Biochemist: The target is the Actinoplanes "TLP18.3, Psb32 and MOLO-1 founding protein of phosphatase", or possibly one domain of it: MTVGDVTPLEQPVDSPFSTRQLLRLDEALRVADRVTGLNFSIYLGPLEDPSRESAEKLHAQTRDPRRAVLIAVSPEQRKLEIITGSDARKRISDRDAKLAGLSMAASFGGGDLAGGLMIGIDQLASHAGRA

The starting design is a 94-residue minibinder: QEEISLDEVYEAAEKVVEELKKEENIKEIVKNPEKYIEFKEQLEQLIKLFAKFFLKGGKGGEGIILNRETMRLFHILVEFLEKLEELYEEAKQQ

Computed backbone of the complex, before any changes:
Amino acid sequence: MTVGDVTPLEQPVDSPFSTRQLLRLDEALRVADRVTGLNFSIYLGPLEDPSRESAEKLHAQTRDPRRAVLIAVSPEQRKLEIITGSDARKRISDRDAKLAGLSMAASFGGGDLAGGLMIGIDQLASHAGRA
Amino acid sequence: QEEISLDEVYEAAEKVVEELKKEENIKEIVKNPEKYIEFKEQLEQLIKLFAKFFLKGGKGGEGIILNRETMRLFHILVEFLEKLEELYEEAKQQ
Repeated sequence: MTVGDVTPLEQPVDSPFSTRQLLRLDEALRVADRVTGLNFSIYLGPLEDPSRESAEKLHAQTRDPRRAVLIAVSPEQRKLEIITGSDARKRISDRDAKLAGLSMAASFGGGDLAGGLMIGIDQLASHAGRA
Repeated sequence: QEEISLDEVYEAAEKVVEELKKEENIKEIVKNPEKYIEFKEQLEQLIKLFAKFFLKGGKGGEGIILNRETMRLFHILVEFLEKLEELYEEAKQQ
């Protein structure tokens, strides 16, 4: 927790994000969807090993998985998986996803989970391009 | 015993949205600074409560999924707050 996140009404935080950060993530996801025509999702929580298979199961549960891009992150386990559906994969290569993942991991390592996620969404959407 | 459930948060949010669809309610609110302040604070608290319960799911050993659909209600509430603020400022500028 940074010094600037303490407010008079907030309890000690178990939450991964503040309300303001959630608002920023909401905006980033909606912009990415609108620009690309894909369906971006973030999963935040535990990932059972092997994490890739667990993330693939989560991705399959999304609405319209073929156009779905899932960023699955477990900060406590230091796990990050990016899963693209068959149609999304035509626009976001495995290399593009790996580069975005490295960028996010750098931010996560610096303690900026929300910022890292927004960076990842923006980079993945940039690689996918406009619909 | 139990605090507020997620279903209760959704129900409260739906009622707020339904009231805001009534144009006379919005115009009445923005013309009265005391009503505006009271409603804005209530809406801000509802948004914070939604965010708290929505994000709490990721702490119980379960994950949360963030996307356009799961955050739809949160987004609508935030948009209403922004529109309310915009209309209030316009009413003051007359």

How does it sit?

Structural biologist: Its third and fourth helices cover a hydrophobic patch around target Leu22 and Leu23, and the strand between them pairs with the target's backbone at Ile42 and Leu44. Polar side chains meet target Asp26, Arg30 and Asp33. All structures and outcomes here are computational predictions about the interface, not measurements.

Biochemist: The first trial combines Lys59Asn, Arg68His and Val78Trp. Lys59 touches target Asp14, Arg68 forms a salt bridge with target Asp33, and Val78 rests on target Leu23. Is this a predicted improvement?

Structural biologist: No, a large regression. The binder shifts, Asn59 has no stable partner, and His68 trades the salt bridge for a hydrogen bond to target Asp26. Trp78 reaches more surface, but its bulk may disturb the fit. The starting sequence remains our working design.

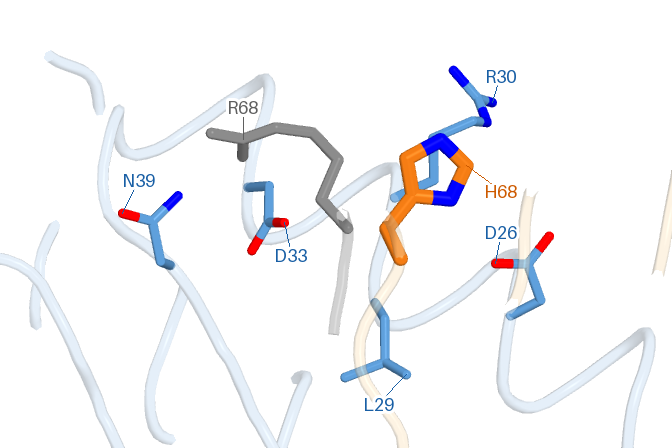
Arg68His near target Asp26, Arg30 and Asp33, with the old side chain gray, the new one orange and target residues blue. These views use one predicted model apiece and draw its polar contacts as dashes; some don't hold up in repeat predictions, and the text doesn't count them.

Biochemist: What would you expect from Ala51Arg with Arg68Ala? Ala51 lies against target Thr19, and Arg68 against target Arg30 and Asp33.

Structural biologist: Probably much weaker binding, so neither is kept. The pose moves and Arg51 hydrogen-bonds to the backbone of target Glu10, while Ala68 only grazes the surface. The missing salt bridge is a plausible cost.

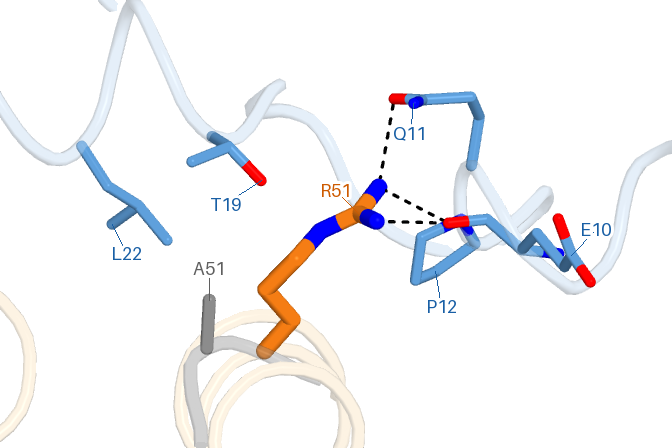
Ala51Arg near target Glu10, Thr19 and Leu22.

Biochemist: Phe54 contacts target Leu22, and Asn67 hydrogen-bonds to target Ser41. Do Phe54Ile and Asn67Gln improve on the working design?

Structural biologist: No, predicted binding declines sharply, and the pair is dropped. No reliable pose emerges, so I cannot say whether the lost ring or the longer amide is responsible.

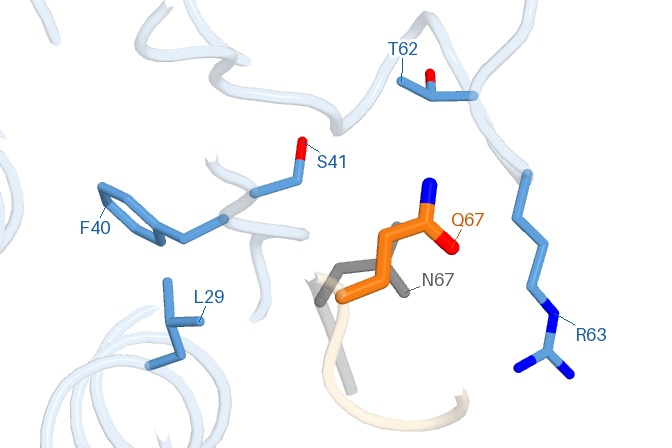
Asn67Gln near target Phe40 and Ser41.

Biochemist: Leu66 meets target Ile42 through both backbone and side chain. Is binding preserved, improved or reduced by Leu66Ile?

Structural biologist: Reduced in the prediction, so leucine stays. The backbone hydrogen bond survives, but the packing against Ile42 goes. Isoleucine branches closer to the backbone and may fit this spot less well.

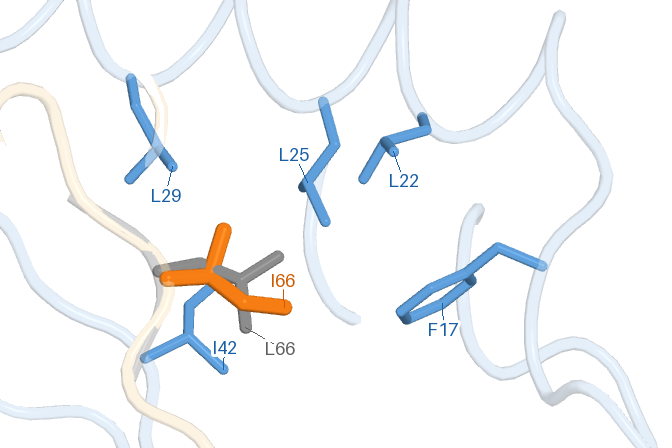
Leu66Ile near target Phe17, Leu22 and Ile42.

Biochemist: Phe54 sits on target Leu22, and Gly58 has no steady partner. Is the Phe54Met and Gly58Ala variant stronger or weaker?

Structural biologist: Neither; it is predicted to be about on par, and is not adopted. Met54 still reaches Leu22 and Ala58 gains target Leu44, while binder Ala51 and Leu66 lose packing. Gains and losses may cancel.

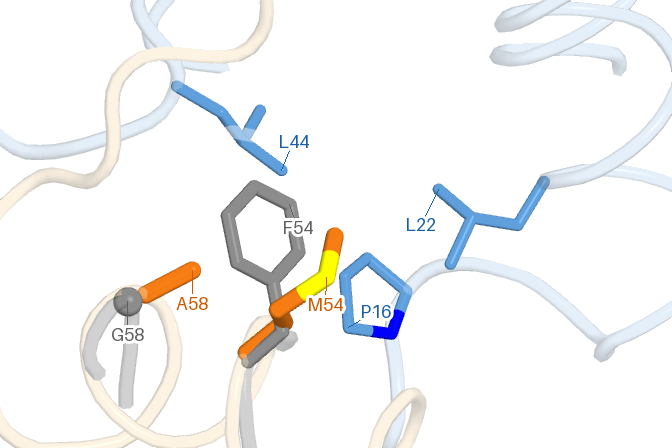
Phe54Met and Gly58Ala near target Pro16, Leu22 and Leu44.

Biochemist: Next are Lys48Arg, Leu66His and Arg68Ile. Lys48 grazes target Thr19, Leu66 pairs with target Ile42, and Arg68 bridges to target Asp33. An improvement?

Structural biologist: No, a large predicted regression, also discarded. The binder cannot be placed with confidence. Putting a polar ring at a hydrophobic site and removing a charge pair could each contribute.

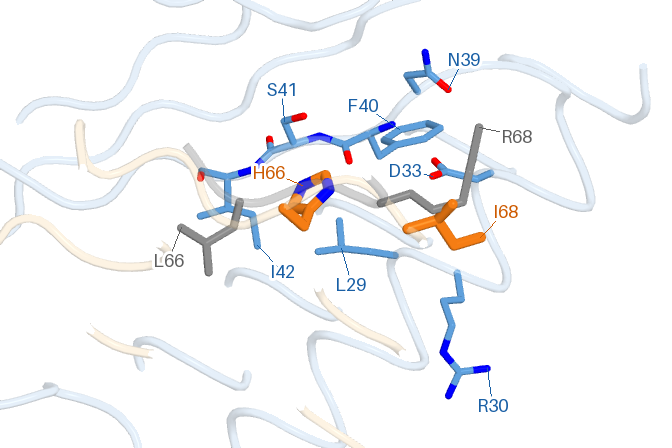
Leu66His and Arg68Ile near target Arg30, Asp33 and Ile42.

Biochemist: Met71 lies across target Leu22 and Asp26. What should Met71Leu do?

Structural biologist: Probably weaken binding greatly, so methionine stays. Leu71 keeps Asp26 but loses Leu22, and the binder shifts. The longer, unbranched methionine seems better able to reach both.

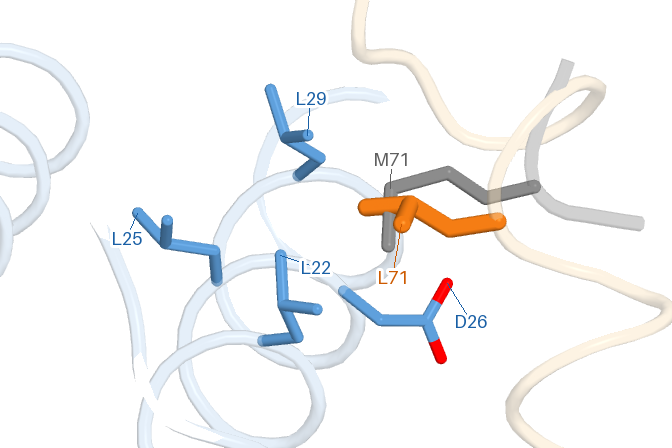
Met71Leu near target Leu22, Asp26 and Leu29.

Biochemist: Glu69 forms a salt bridge with target Arg63, and Phe74 covers target Thr19, Leu22, Leu23 and Asp26. Does binding improve with Glu69Arg and Phe74Met?

Structural biologist: No, it is predicted to fall steeply, leaving the working design unchanged. There is no trustworthy pose, though facing Arg63 with a like charge and giving up a broad ring are both plausible penalties.

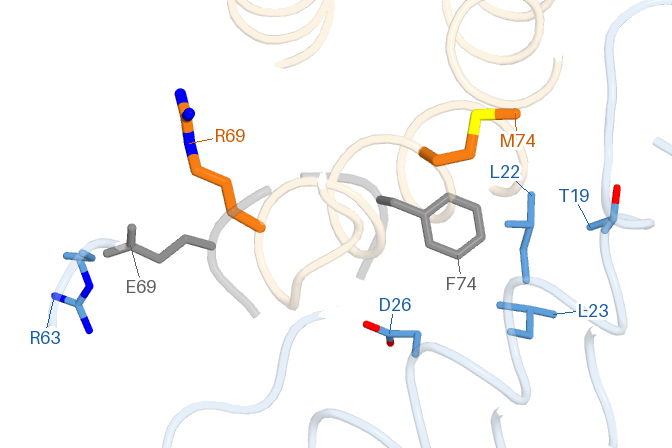
Phe74Met and Glu69Arg near target Leu22, Leu23 and Arg63.

Biochemist: Now Leu55Phe, Glu69Arg and Met71Gln. Leu55 touches target Pro16, Phe17 and Leu22, Glu69 pairs with target Arg63, and Met71 spans target Leu22 and Asp26. Is binding preserved, improved or reduced?

Structural biologist: Greatly reduced in the prediction, and none is retained. Again the placement is uncertain. Crowding at 55, charge repulsion at 69 and polarity at 71 are all candidates.

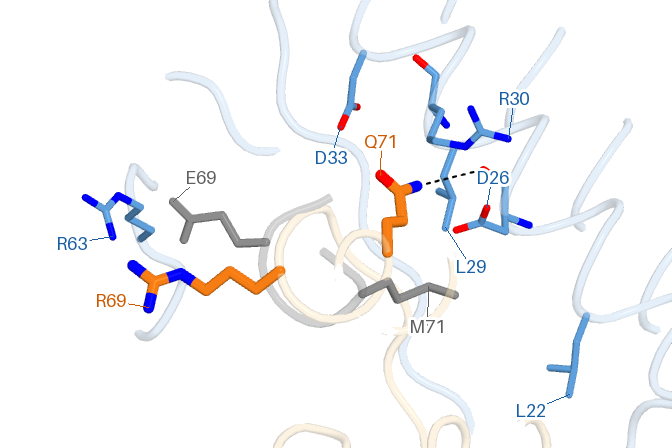
Met71Gln and Glu69Arg near target Leu22, Asp26 and Arg63.

Biochemist: Take Gly58Ala, Asn67Asp and His75Arg. Gly58 lacks a stable contact, Asn67 hydrogen-bonds to target Ser41, and His75 to target Asp26 and Arg30. Stronger or weaker?

Structural biologist: Predicted stronger, and this becomes the working design. In a shifted pose, Ala58 nestles against target Pro16 and Leu44, while Asp67 only brushes Ser41. Arg75 touches target Leu23 and forms a salt bridge with Asp26, despite the positive Arg30 nearby. The added packing and charge pair may both help, but I cannot separate them.

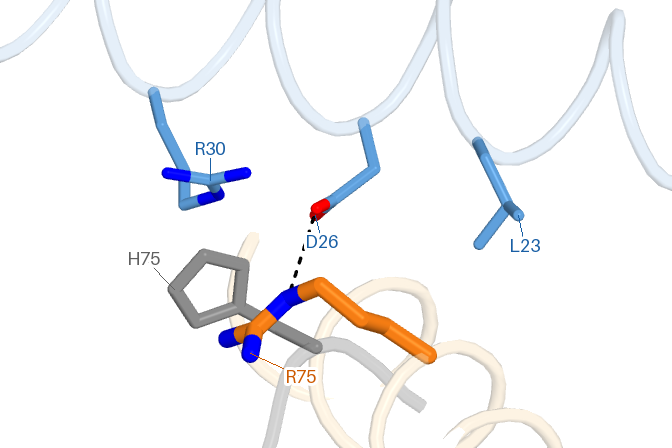
His75Arg near target Leu23, Asp26 and Arg30.

Biochemist: Phe54 and Met71 both touch target Leu22. Is Phe54Asp with Met71His an improvement?

Structural biologist: No, a large predicted regression, so both are rejected. No dependable pose appears, but burying polar groups against a leucine would cost them their contact with water and offer little in return.

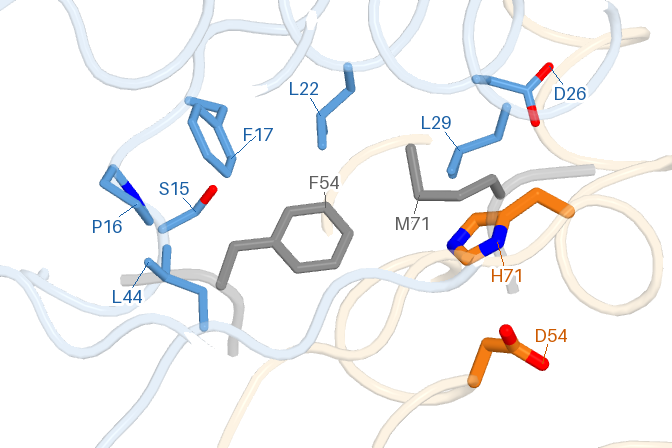
Met71His and Phe54Asp near target Phe17, Leu22 and Asp26.

Biochemist: Ala51 now just skims target Ser15. What do you expect from Ala51Arg alone?

Structural biologist: Probably stronger binding, and it joins the working design. Arg51 hydrogen-bonds to the backbone of target Phe17 and lies along target Ser18 and Leu22, apparently using both its polar tip and its hydrocarbon stem. Its earlier trial had a different pose and lacked binder Arg68, which may explain the contrast.

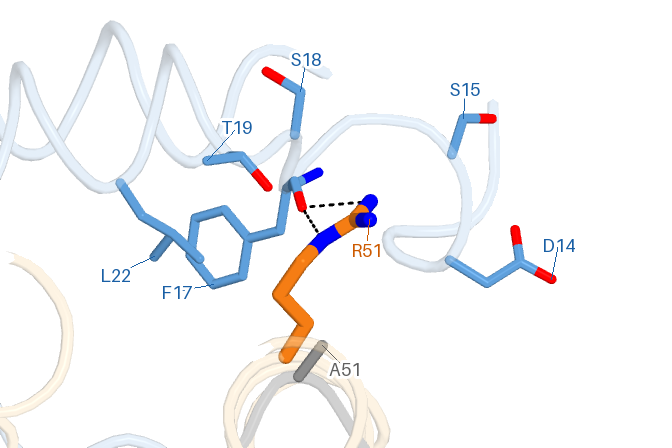
Ala51Arg near target Phe17, Ser18 and Leu22.

Biochemist: Leu55 now rests on target Val13 and Asp14, and Ile64 pairs with the backbone of target Leu44. Do Leu55Gly and Ile64Val improve on the working design?

Structural biologist: Yes, predicted binding improves, and both are carried forward. Val64 keeps the backbone bond, and Gly55 makes little contact. Binder Arg51, however, gains target Val13, Thr19 and a backbone hydrogen bond to Ser15. Removing the leucine may let that loop settle around the arginine, though neither mutation is tried alone.

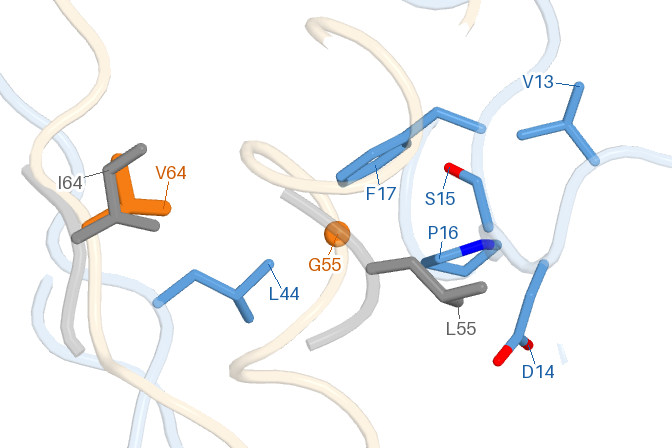
Leu55Gly and Ile64Val near target Val13, Ser15 and Leu44.

Biochemist: Phe54 still meets target Leu22. Does Phe54Met alone preserve, improve or reduce binding?

Structural biologist: It greatly reduces predicted binding, so phenylalanine stays. Met54 keeps Leu22, but binder Arg51 loses target Val13, and binder Asp67 loses a hydrogen bond it had regained with target Ser41. The ring may brace this arrangement. Methionine was tolerated earlier alongside Gly58Ala, so its cost seems to depend on the surroundings.

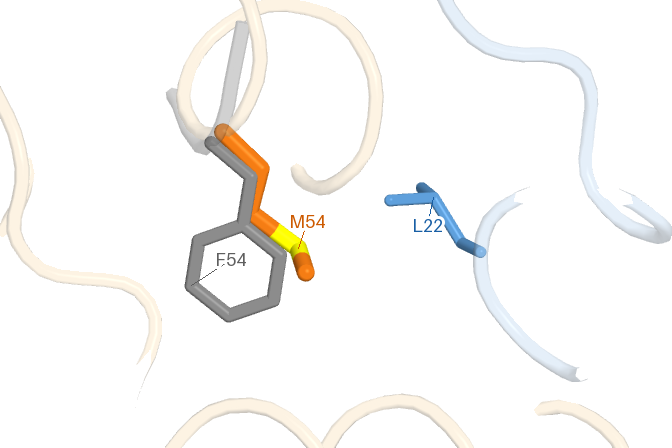
Phe54Met beside target Leu22.

Biochemist: Leu66 pairs with the backbone of target Ile42, and Met71 touches target Leu22 and Asp26. Are we stronger or weaker with Leu66Ile and Met71Leu together?

Structural biologist: Weaker in the prediction, so they are set aside. This time Ile66 packs against target Phe17, Ile42 and Leu44, so poor packing cannot be a general explanation for isoleucine. Leu71 again misses Leu22, and binder Asp67 loses its hydrogen bond; both may count against it.

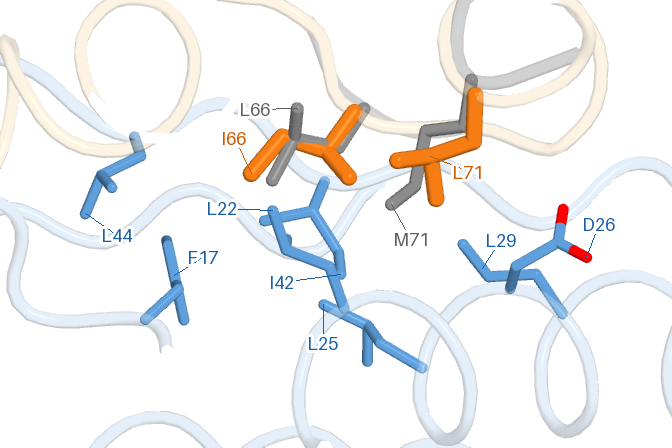
Leu66Ile and Met71Leu near target Leu22, Asp26 and Ile42.

Biochemist: Glu82 has no steady contact with the target. Is Glu82Ile an improvement?

Structural biologist: No; predicted binding is neither better nor worse, and glutamate stays. Ile82 finds no partner either, presumably because it lies outside the interface.

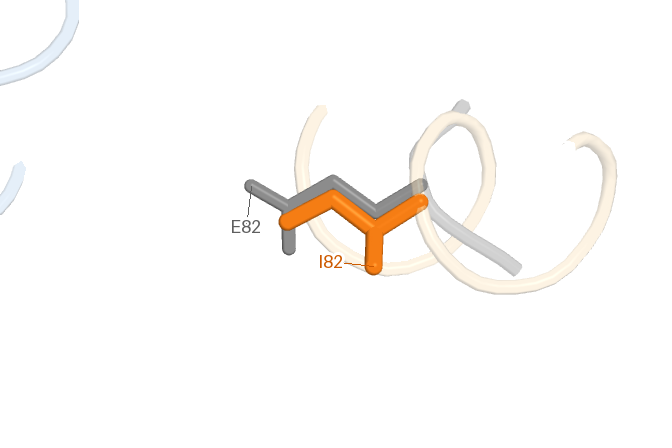
Glu82Ile, with no target residue close enough to be drawn.

Biochemist: What would Phe54Glu do, given the ring's contact with target Leu22?

Structural biologist: Probably weaken binding severely, so it is not kept. Glu54 scarcely reaches target Phe17, Leu22 and Leu44, and hydrogen bonds to target Ser41 and Glu76 disappear elsewhere. A carboxylate seems ill suited to these hydrophobic surroundings.

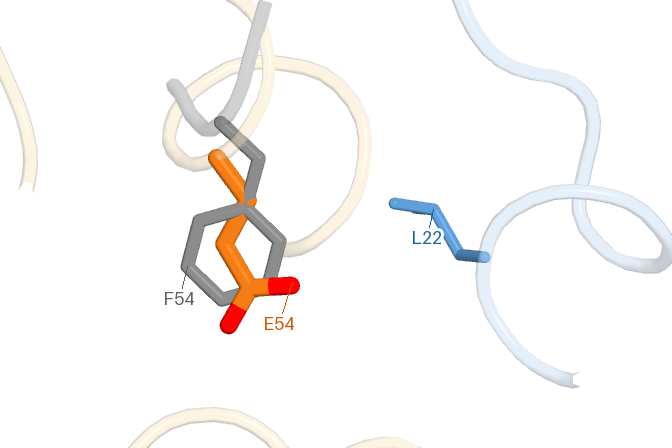
Phe54Glu beside target Leu22.

Biochemist: Gly63 lightly touches the target from Tyr43 to Pro46, while Arg68 contacts target Arg30 and bridges to Asp33. Does binding improve with Gly63Pro and Arg68Ala?

Structural biologist: No, it is predicted to decline, and neither is adopted. Pro63 gains target Tyr43 and Leu58, but Ala68 cannot make the salt bridge, and binder Ala58 and Gly60 lose their contacts. The lost charge and a stiffer loop could both matter.

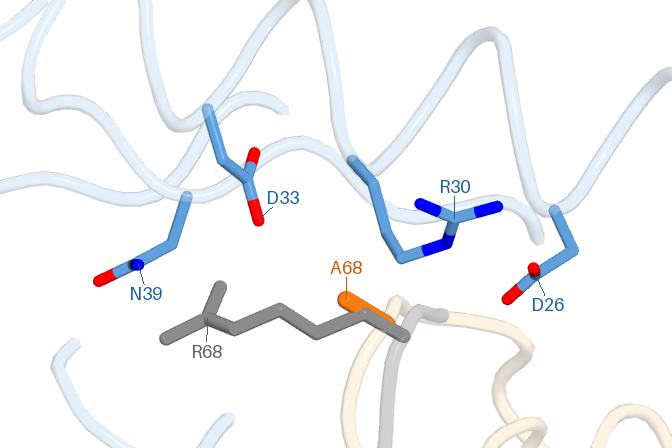
Arg68Ala near target Arg30 and Asp33.

Biochemist: Which design is best overall?

Structural biologist: The one carrying Ala51Arg, Leu55Gly, Gly58Ala, Ile64Val, Asn67Asp and His75Arg. It is predicted to bind far better than the start, with a confidently modelled interface: QEEISLDEVYEAAEKVVEELKKEENIKEIVKNPEKYIEFKEQLEQLIKLFRKFFGKGAKGGEGVILDRETMRLFRILVEFLEKLEELYEEAKQQ

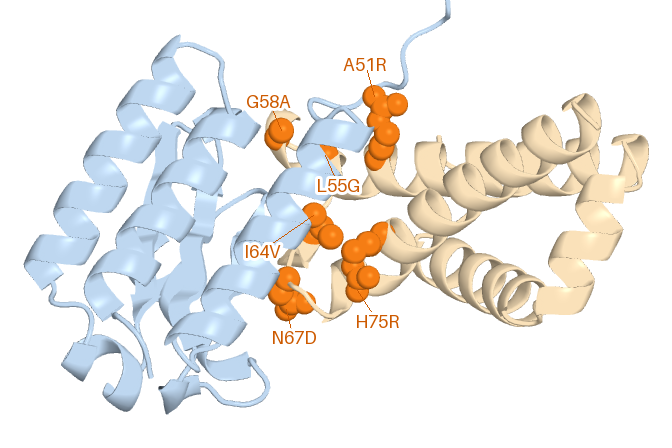
The final complex, with the target pale blue, the binder pale orange and side chains that differ from the start as orange spheres.

Biochemist: So what does this target want from a binder?

Structural biologist: The predictions favor hydrophobic cover over target Leu22 and Leu23, supplied by binder Phe54, Met71, Phe74 and Val78. Beside it, binder Val64 and Leu66 pair with the target's strand, and binder Asp67 hydrogen-bonds to target Ser41.

They also favor arginines at binder positions 68 and 75, facing target Asp33 and Asp26, and at 51, where the side chain can hydrogen-bond to the backbone of the target's loop. Small residues at binder 55 and 58 appear to suit that loop, although they arrive with other mutations.

The predictions argue against polar or acidic groups at binder 54 and 71, giving up the ring at 54, leucine at 71 and isoleucine at 66. Every variant that removes binder Arg68 or reverses the charge of binder Glu69 also fares worse, though always in combination with other changes.